Biochemist: The target is a family 52 glycosyltransferase from the Vibrio harveyi group.

Its sequence: MEKTFLFTQPISDLVTEDGKIELYKEISEKYNITVIKPHPRECTDYTKHFSCLVLDKFIPAEVLISPDDKNVHLYTLNSTSVLNLKEVNDNIQVDLLALDLHDFLTQWKTDKNLK

The starting minibinder: DEKEEKQFNLIWDNFKKRIKYLAKKKGKSDDDLSDETIKRVVNKAKKAYEKGQGLEIDDDDDDDFINELVKSTALVLYYLFKYFSKRLRATLSQ

Predicted complex (target, then binder):
Amino acid sequence: MEKTFLFTQPISDLVTEDGKIELYKEISEKYNITVIKPHPRECTDYTKHFSCLVLDKFIPAEVLISPDDKNVHLYTLNSTSVLNLKEVNDNIQVDLLALDLHDFLTQWKTDKNLK
Amino acid sequence: DEKEEKQFNLIWDNFKKRIKYLAKKKGKSDDDLSDETIKRVVNKAKKAYEKGQGLEIDDDDDDDFINELVKSTALVLYYLFKYFSKRLRATLSQ
Repeated sequence: MEKTFLFTQPISDLVTEDGKIELYKEISEKYNITVIKPHPRECTDYTKHFSCLVLDKFIPAEVLISPDDKNVHLYTLNSTSVLNLKEVNDNIQVDLLALDLHDFLTQWKTDKNLK
Repeated sequence: DEKEEKQFNLIWDNFKKRIKYLAKKKGKSDDDLSDETIKRVVNKAKKAYEKGQGLEIDDDDDDDFINELVKSTALVLYYLFKYFSKRLRATLSQ
């Protein structure tokens, strides 16, 4: 199985829960996400909205990654905790989609209004 | 359900990959990774989990290869015991 992770974050003080789901659906479609890793502080039930694998939020992504995996891609808005996973496997590709979380979400909300 | 089965299978496949990876590094073949060897690794980690020792594995009576396999997979096995114990038992009873 291809291991393309989306690490979600608790962003409900910046967008609504519906907005959060819409954003993560757009990301999931754009990057072909196969695994969602919820943040432990979130209460969102991603299984109601996504057909891909949703990890239990308390199970660390390390248990799905082996040292010899070749095609592991990790996407997140700006969570730096994903960088620790490169210690497990040097071939992990990590993409931070937002340099500044507030600016990213503000622009995304603006783009939705302009459509 | 189907989503829990998919999550279990991915974690179990990762356990098996880690076992193979360490065996290859030690110059072992796939024949050295018998079902009995795998069950021995899992059972040793299970005893530590059931005693509340977490990832602290008692290694006083097994060879170095078994103990290294347990150490390299202890985190993966911990979460299998915690969240998937019934499925793990079913898989090992085959």

Structural biologist: Every structure and outcome here is computed, and none is measured.

Biochemist: Would you expect K to A at position 3, with N to K at 14, to loosen the binder's hold?

Structural biologist: Yes, the predicted hold loosens greatly. On the binder's first helix, K3 only grazes the target, while N14 hydrogen-bonds to the backbone of target V63, I65 and S66. The mutant has no reliable placement. Lysine may be too long for those bonds, but either swap could be responsible.

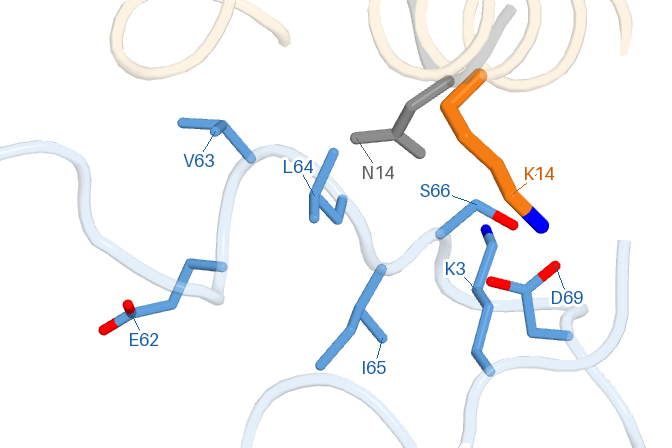
N to K at 14, overlaid on the earlier pose, with the old side chain gray, the new orange, and target residues including V63, I65 and S66 blue. Only one of the repeated predictions is pictured each time, with dashes for its possible hydrogen bonds; the discussion ignores those that don't recur across predictions.

Biochemist: Does a mutant with Q to F at 7 and F to V at 84 bind less well than the parent, our best design so far?

Structural biologist: Yes, far less well in the prediction. Binder Q7 lies against target L55 and bonds to D56's backbone, while F84, on helix 3, touches target I59. No convincing complex emerges, perhaps through crowding at 7 or lost packing at 84.

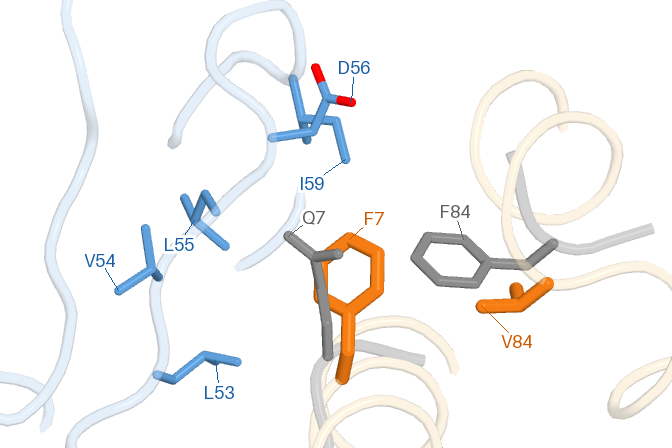
Q to F at 7 and F to V at 84, near target L55, D56 and I59.

Biochemist: Is Q to G at position 7 tolerated without loss of affinity?

Structural biologist: Yes, predicted affinity even improves, making this the parent. Glycine gives up the hydrogen bond and just brushes target L53 and L55. Binder Y83 gains contact with target D56, while N14 loses target L64. Removing the side chain may let the helices settle more favorably.

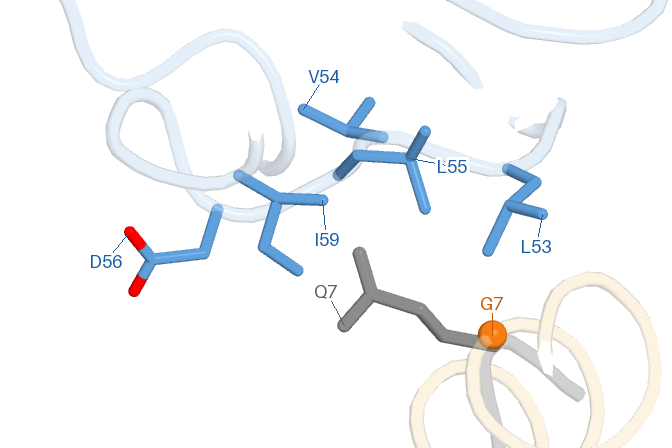
Q to G at 7, beside target L53, L55 and D56.

Biochemist: Does K to N at 3, with N to T at 14, cost us any binding?

Structural biologist: No, it gains predicted binding, and both swaps carry forward. Where lysine hardly made contact, binder N3 hydrogen-bonds to the backbone of target strand residue V54. Binder T14 trades asparagine's packing on target I65 and S66 for V63 and L64, and bonds to the latter pair's backbone. Short polar groups plausibly suit exposed backbone, and threonine adds a methyl for nonpolar neighbors, but I can't divide the credit.

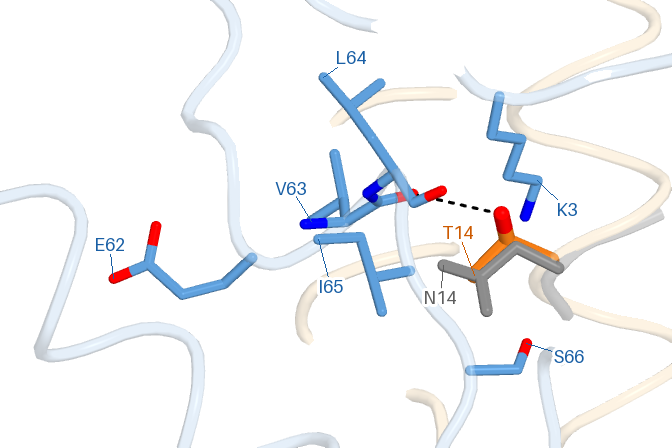
N to T at 14, with target V63, L64 and S66.

Biochemist: Sort T to F at 14, plus V to F at 76: stronger binder, weaker binder, or no change.

Structural biologist: Much weaker, as modelled. Binder T14 and V76 meet target V63 from different helices. Two rings may overfill that space, though without a dependable bound structure that remains an inference.

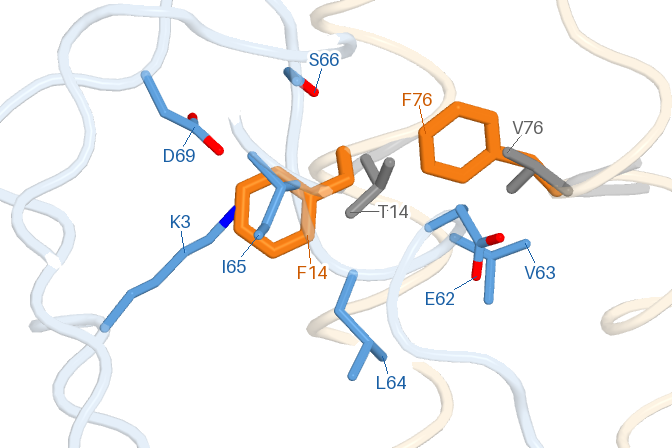
T to F at 14 and V to F at 76, overlaid on the earlier pose around target V63 and L64.

Biochemist: Would Y to F at position 21 loosen the hold?

Structural biologist: No, the predicted hold is about the same, so the parent stays. Either ring rests on target loop residues P67 and D68, suggesting the hydroxyl adds little.

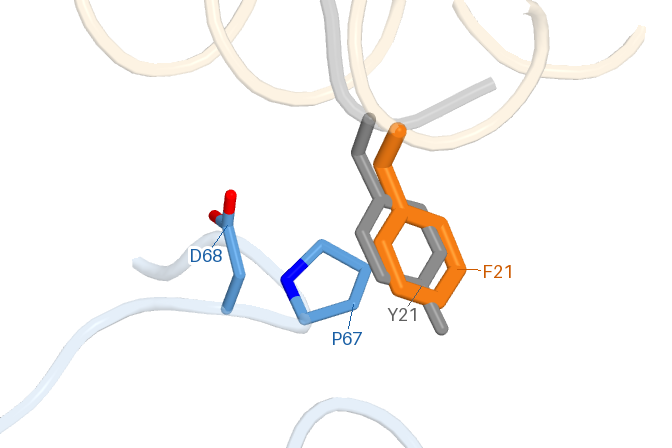
Y to F at 21, beside target P67 and D68.

Biochemist: Does the mutant with K to S at position 6 bind less well than the parent?

Structural biologist: No, it should bind about as well by prediction, and we keep lysine. Both side chains touch target strand residue L53, so lysine's length and charge seem dispensable.

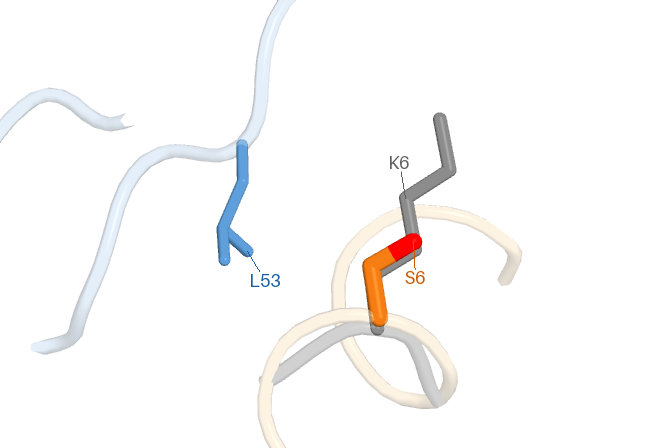
K to S at 6, next to target L53.

Biochemist: Can the binder take R to H at position 18 without losing affinity?

Structural biologist: No, computed affinity drops. Binder R18 hydrogen-bonds to the backbone of target E62 and I65 and leans on S66 and P67. Histidine keeps only P67, probably lacking the reach for those bonds. Binder T14 also shifts its contacts away from target V63. Arginine stays.

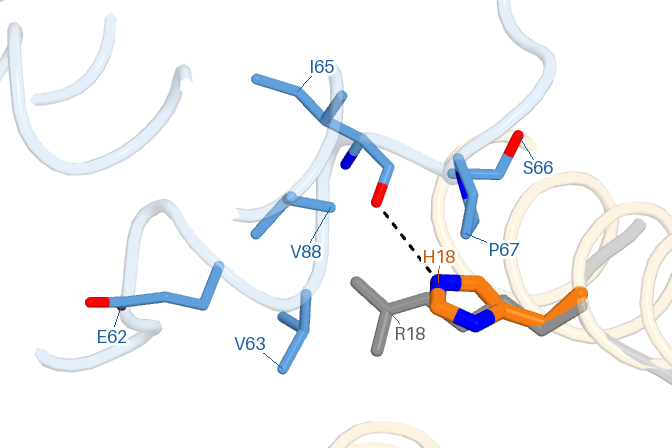
R to H at 18, among target E62, I65, S66 and P67.

Biochemist: Is there a binding cost to N to L at 3 together with L to R at 75?

Structural biologist: Yes, predicted binding falls. Leucine at 3 cannot make the bond to target V54. Arginine at 75 gains a salt bridge with target E62 but loses V63, and binder F84 loses target I59. The new charge pair apparently doesn't repay the combined losses.

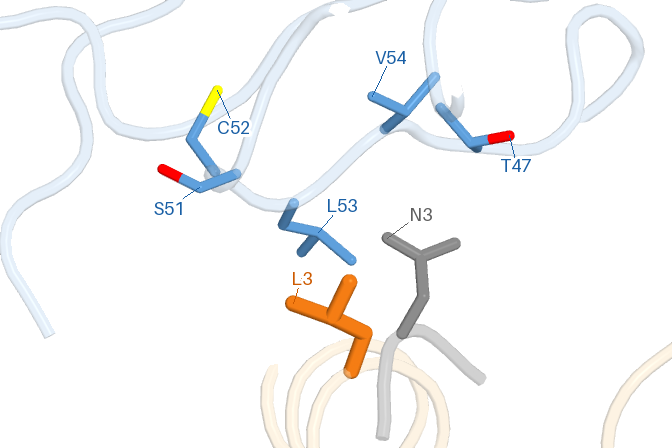
N to L at 3, near target S51, C52, L53 and V54.

Biochemist: Which bin takes I to Y at position 11: stronger, weaker, or unchanged?

Structural biologist: Far weaker, by prediction. Binder I11 nestles against target I59 and L64, and the mutant finds no trustworthy docking position. A large ring with a polar tip probably fits this hydrophobic patch poorly.

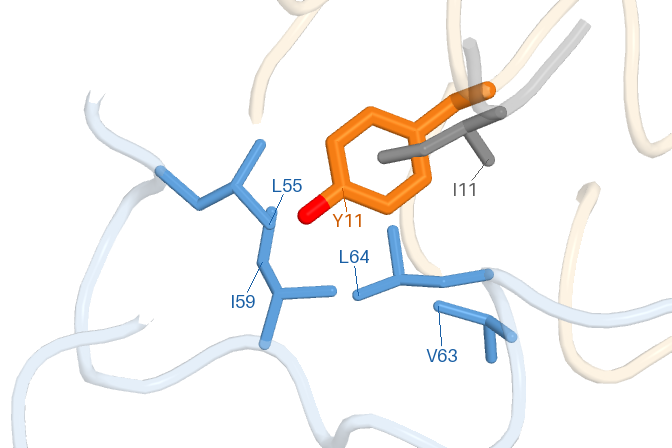
I to Y at 11, with target I59, V63 and L64.

Biochemist: Is I to L at 11, with Y to F at 83, tolerated without loss of affinity?

Structural biologist: Yes, and modelled affinity rises, so this becomes the parent. Leucine keeps target I59 and touches V63 instead of L64. Phenylalanine retains tyrosine's contacts with target D56 and I59. A better nonpolar fit around I59 is plausible, but the contacts don't clearly explain the gain or single out either swap.

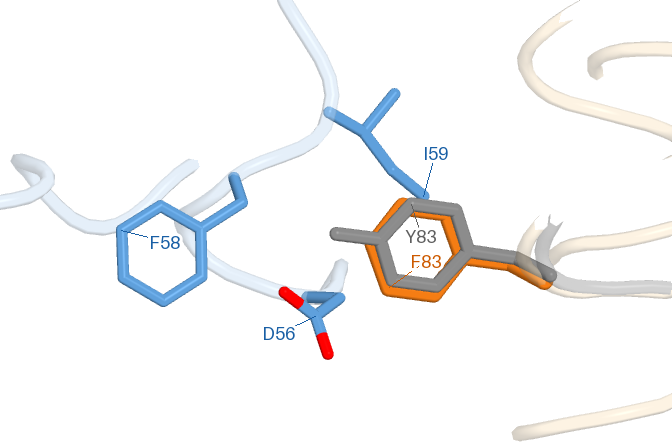
Y to F at 83, beside target D56, F58 and I59.

Biochemist: Does K to V at position 16 cost us anything?

Structural biologist: No, predicted binding holds. Neither residue makes lasting contact with the target, and the parent stands.

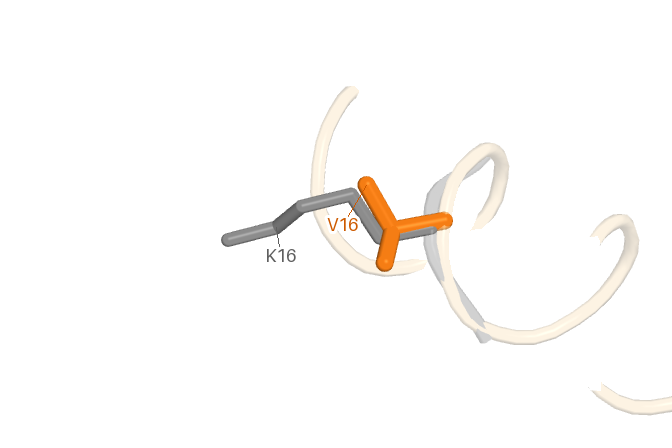
K to V at 16, with no target residue close enough to draw.

Biochemist: And K to R at position 24: stronger, weaker, or no change?

Structural biologist: Essentially no predicted change, so lysine stays. It has no consistent target contact, and arginine merely skims target D68, without a salt bridge.

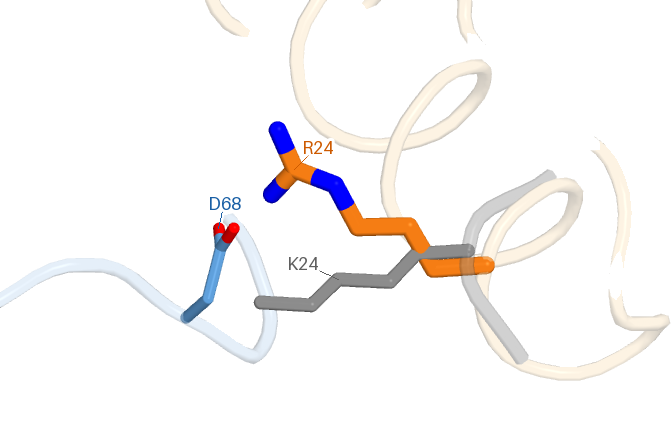
K to R at 24, near target D68.

Biochemist: Would you expect Y to W at position 21 to loosen the grip?

Structural biologist: No, the computed grip is much the same, and we keep tyrosine. Tryptophan covers the same target P67 and D68. With phenylalanine also accepted, this spot seems indifferent to ring size.

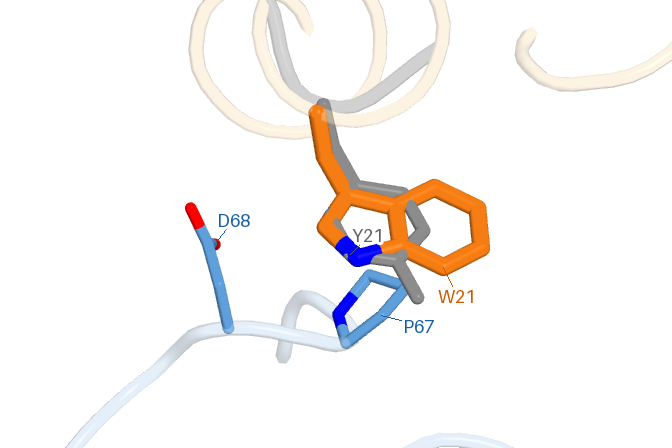
Y to W at 21, alongside target P67 and D68.

Biochemist: Does K to R at 6, with L to I at 75, leave the mutant binding less well than the parent?

Structural biologist: No, predicted binding is comparable, and neither swap is kept. Arginine retains target L53 and adds a hydrogen bond to S51's backbone. Isoleucine preserves contact with target E62 and V63, while binder Y79 loses target I59. An extra hydrogen bond need not bring a net gain.

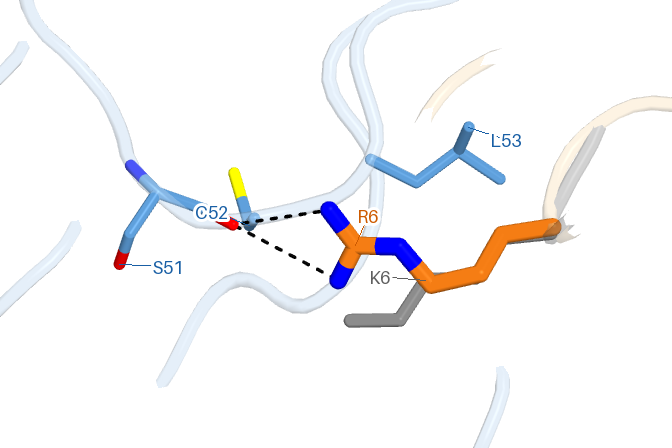
K to R at 6, with target S51, C52 and L53.

Biochemist: Does affinity survive L to N at 10 combined with F to L at 83?

Structural biologist: No, predicted affinity falls sharply. Binder L10 sits among target M1, K3, L55 and L64, and F83 lies over target D56 and I59. The mutant cannot be placed with confidence. Added polarity at 10, the missing ring at 83, or both may undermine the hydrophobic packing.

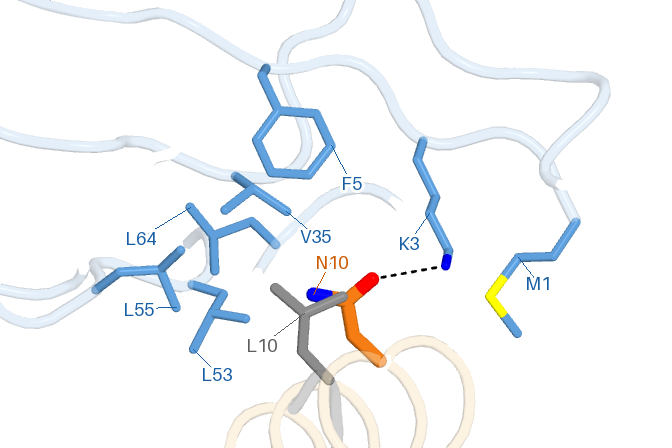
L to N at 10, among target M1, K3, L55 and L64.

Biochemist: Which design comes out best overall?

Structural biologist: The one carrying K to N at 3, Q to G at 7, I to L at 11, N to T at 14 and Y to F at 83. It is predicted to bind far better than the start, with a confidently modelled interface.

Its sequence: DENEEKGFNLLWDTFKKRIKYLAKKKGKSDDDLSDETIKRVVNKAKKAYEKGQGLEIDDDDDDDFINELVKSTALVLYYLFKFFSKRLRATLSQ

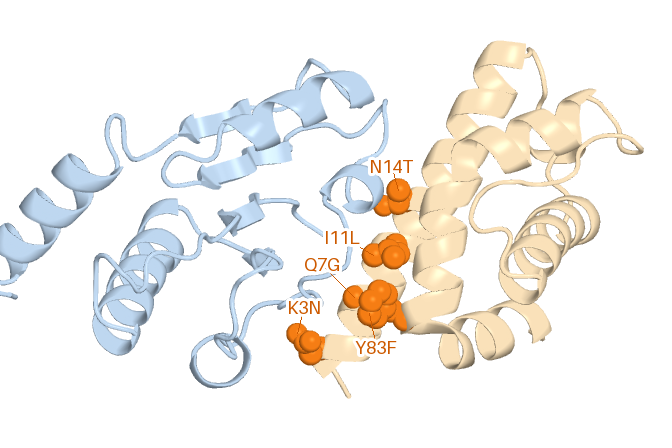
The final complex, with the target pale blue, the binder pale orange, and side chains that differ from the start as orange spheres.

Biochemist: So what does this target want from a binder?

Structural biologist: The predictions favor nonpolar cover for target L55, I59, V63 and L64. Binder L10 and L11 supply it from helix 1, joined by aliphatic residues at 75 and 76 and aromatic rings at 79, 83 and 84 on helix 3.

Around that patch, they favor hydrogen bonds to the target's backbone, from short polar residues at binder positions 3 and 14 and a long arginine at 18. Glycine suits 7, and all three aromatics tried serve at 21. Binder K17 pairs with target D69, though no mutant tests it, while 6, 16 and 24 accept the swaps tried.

The predictions argue against tyrosine at 11 and histidine at 18. With less certainty, since the swaps come in pairs, they also discourage bulky residues at 7, 14 and 76, nonpolar ones at 3, polarity at 10, charge at 75, and removing the rings at 83 and 84.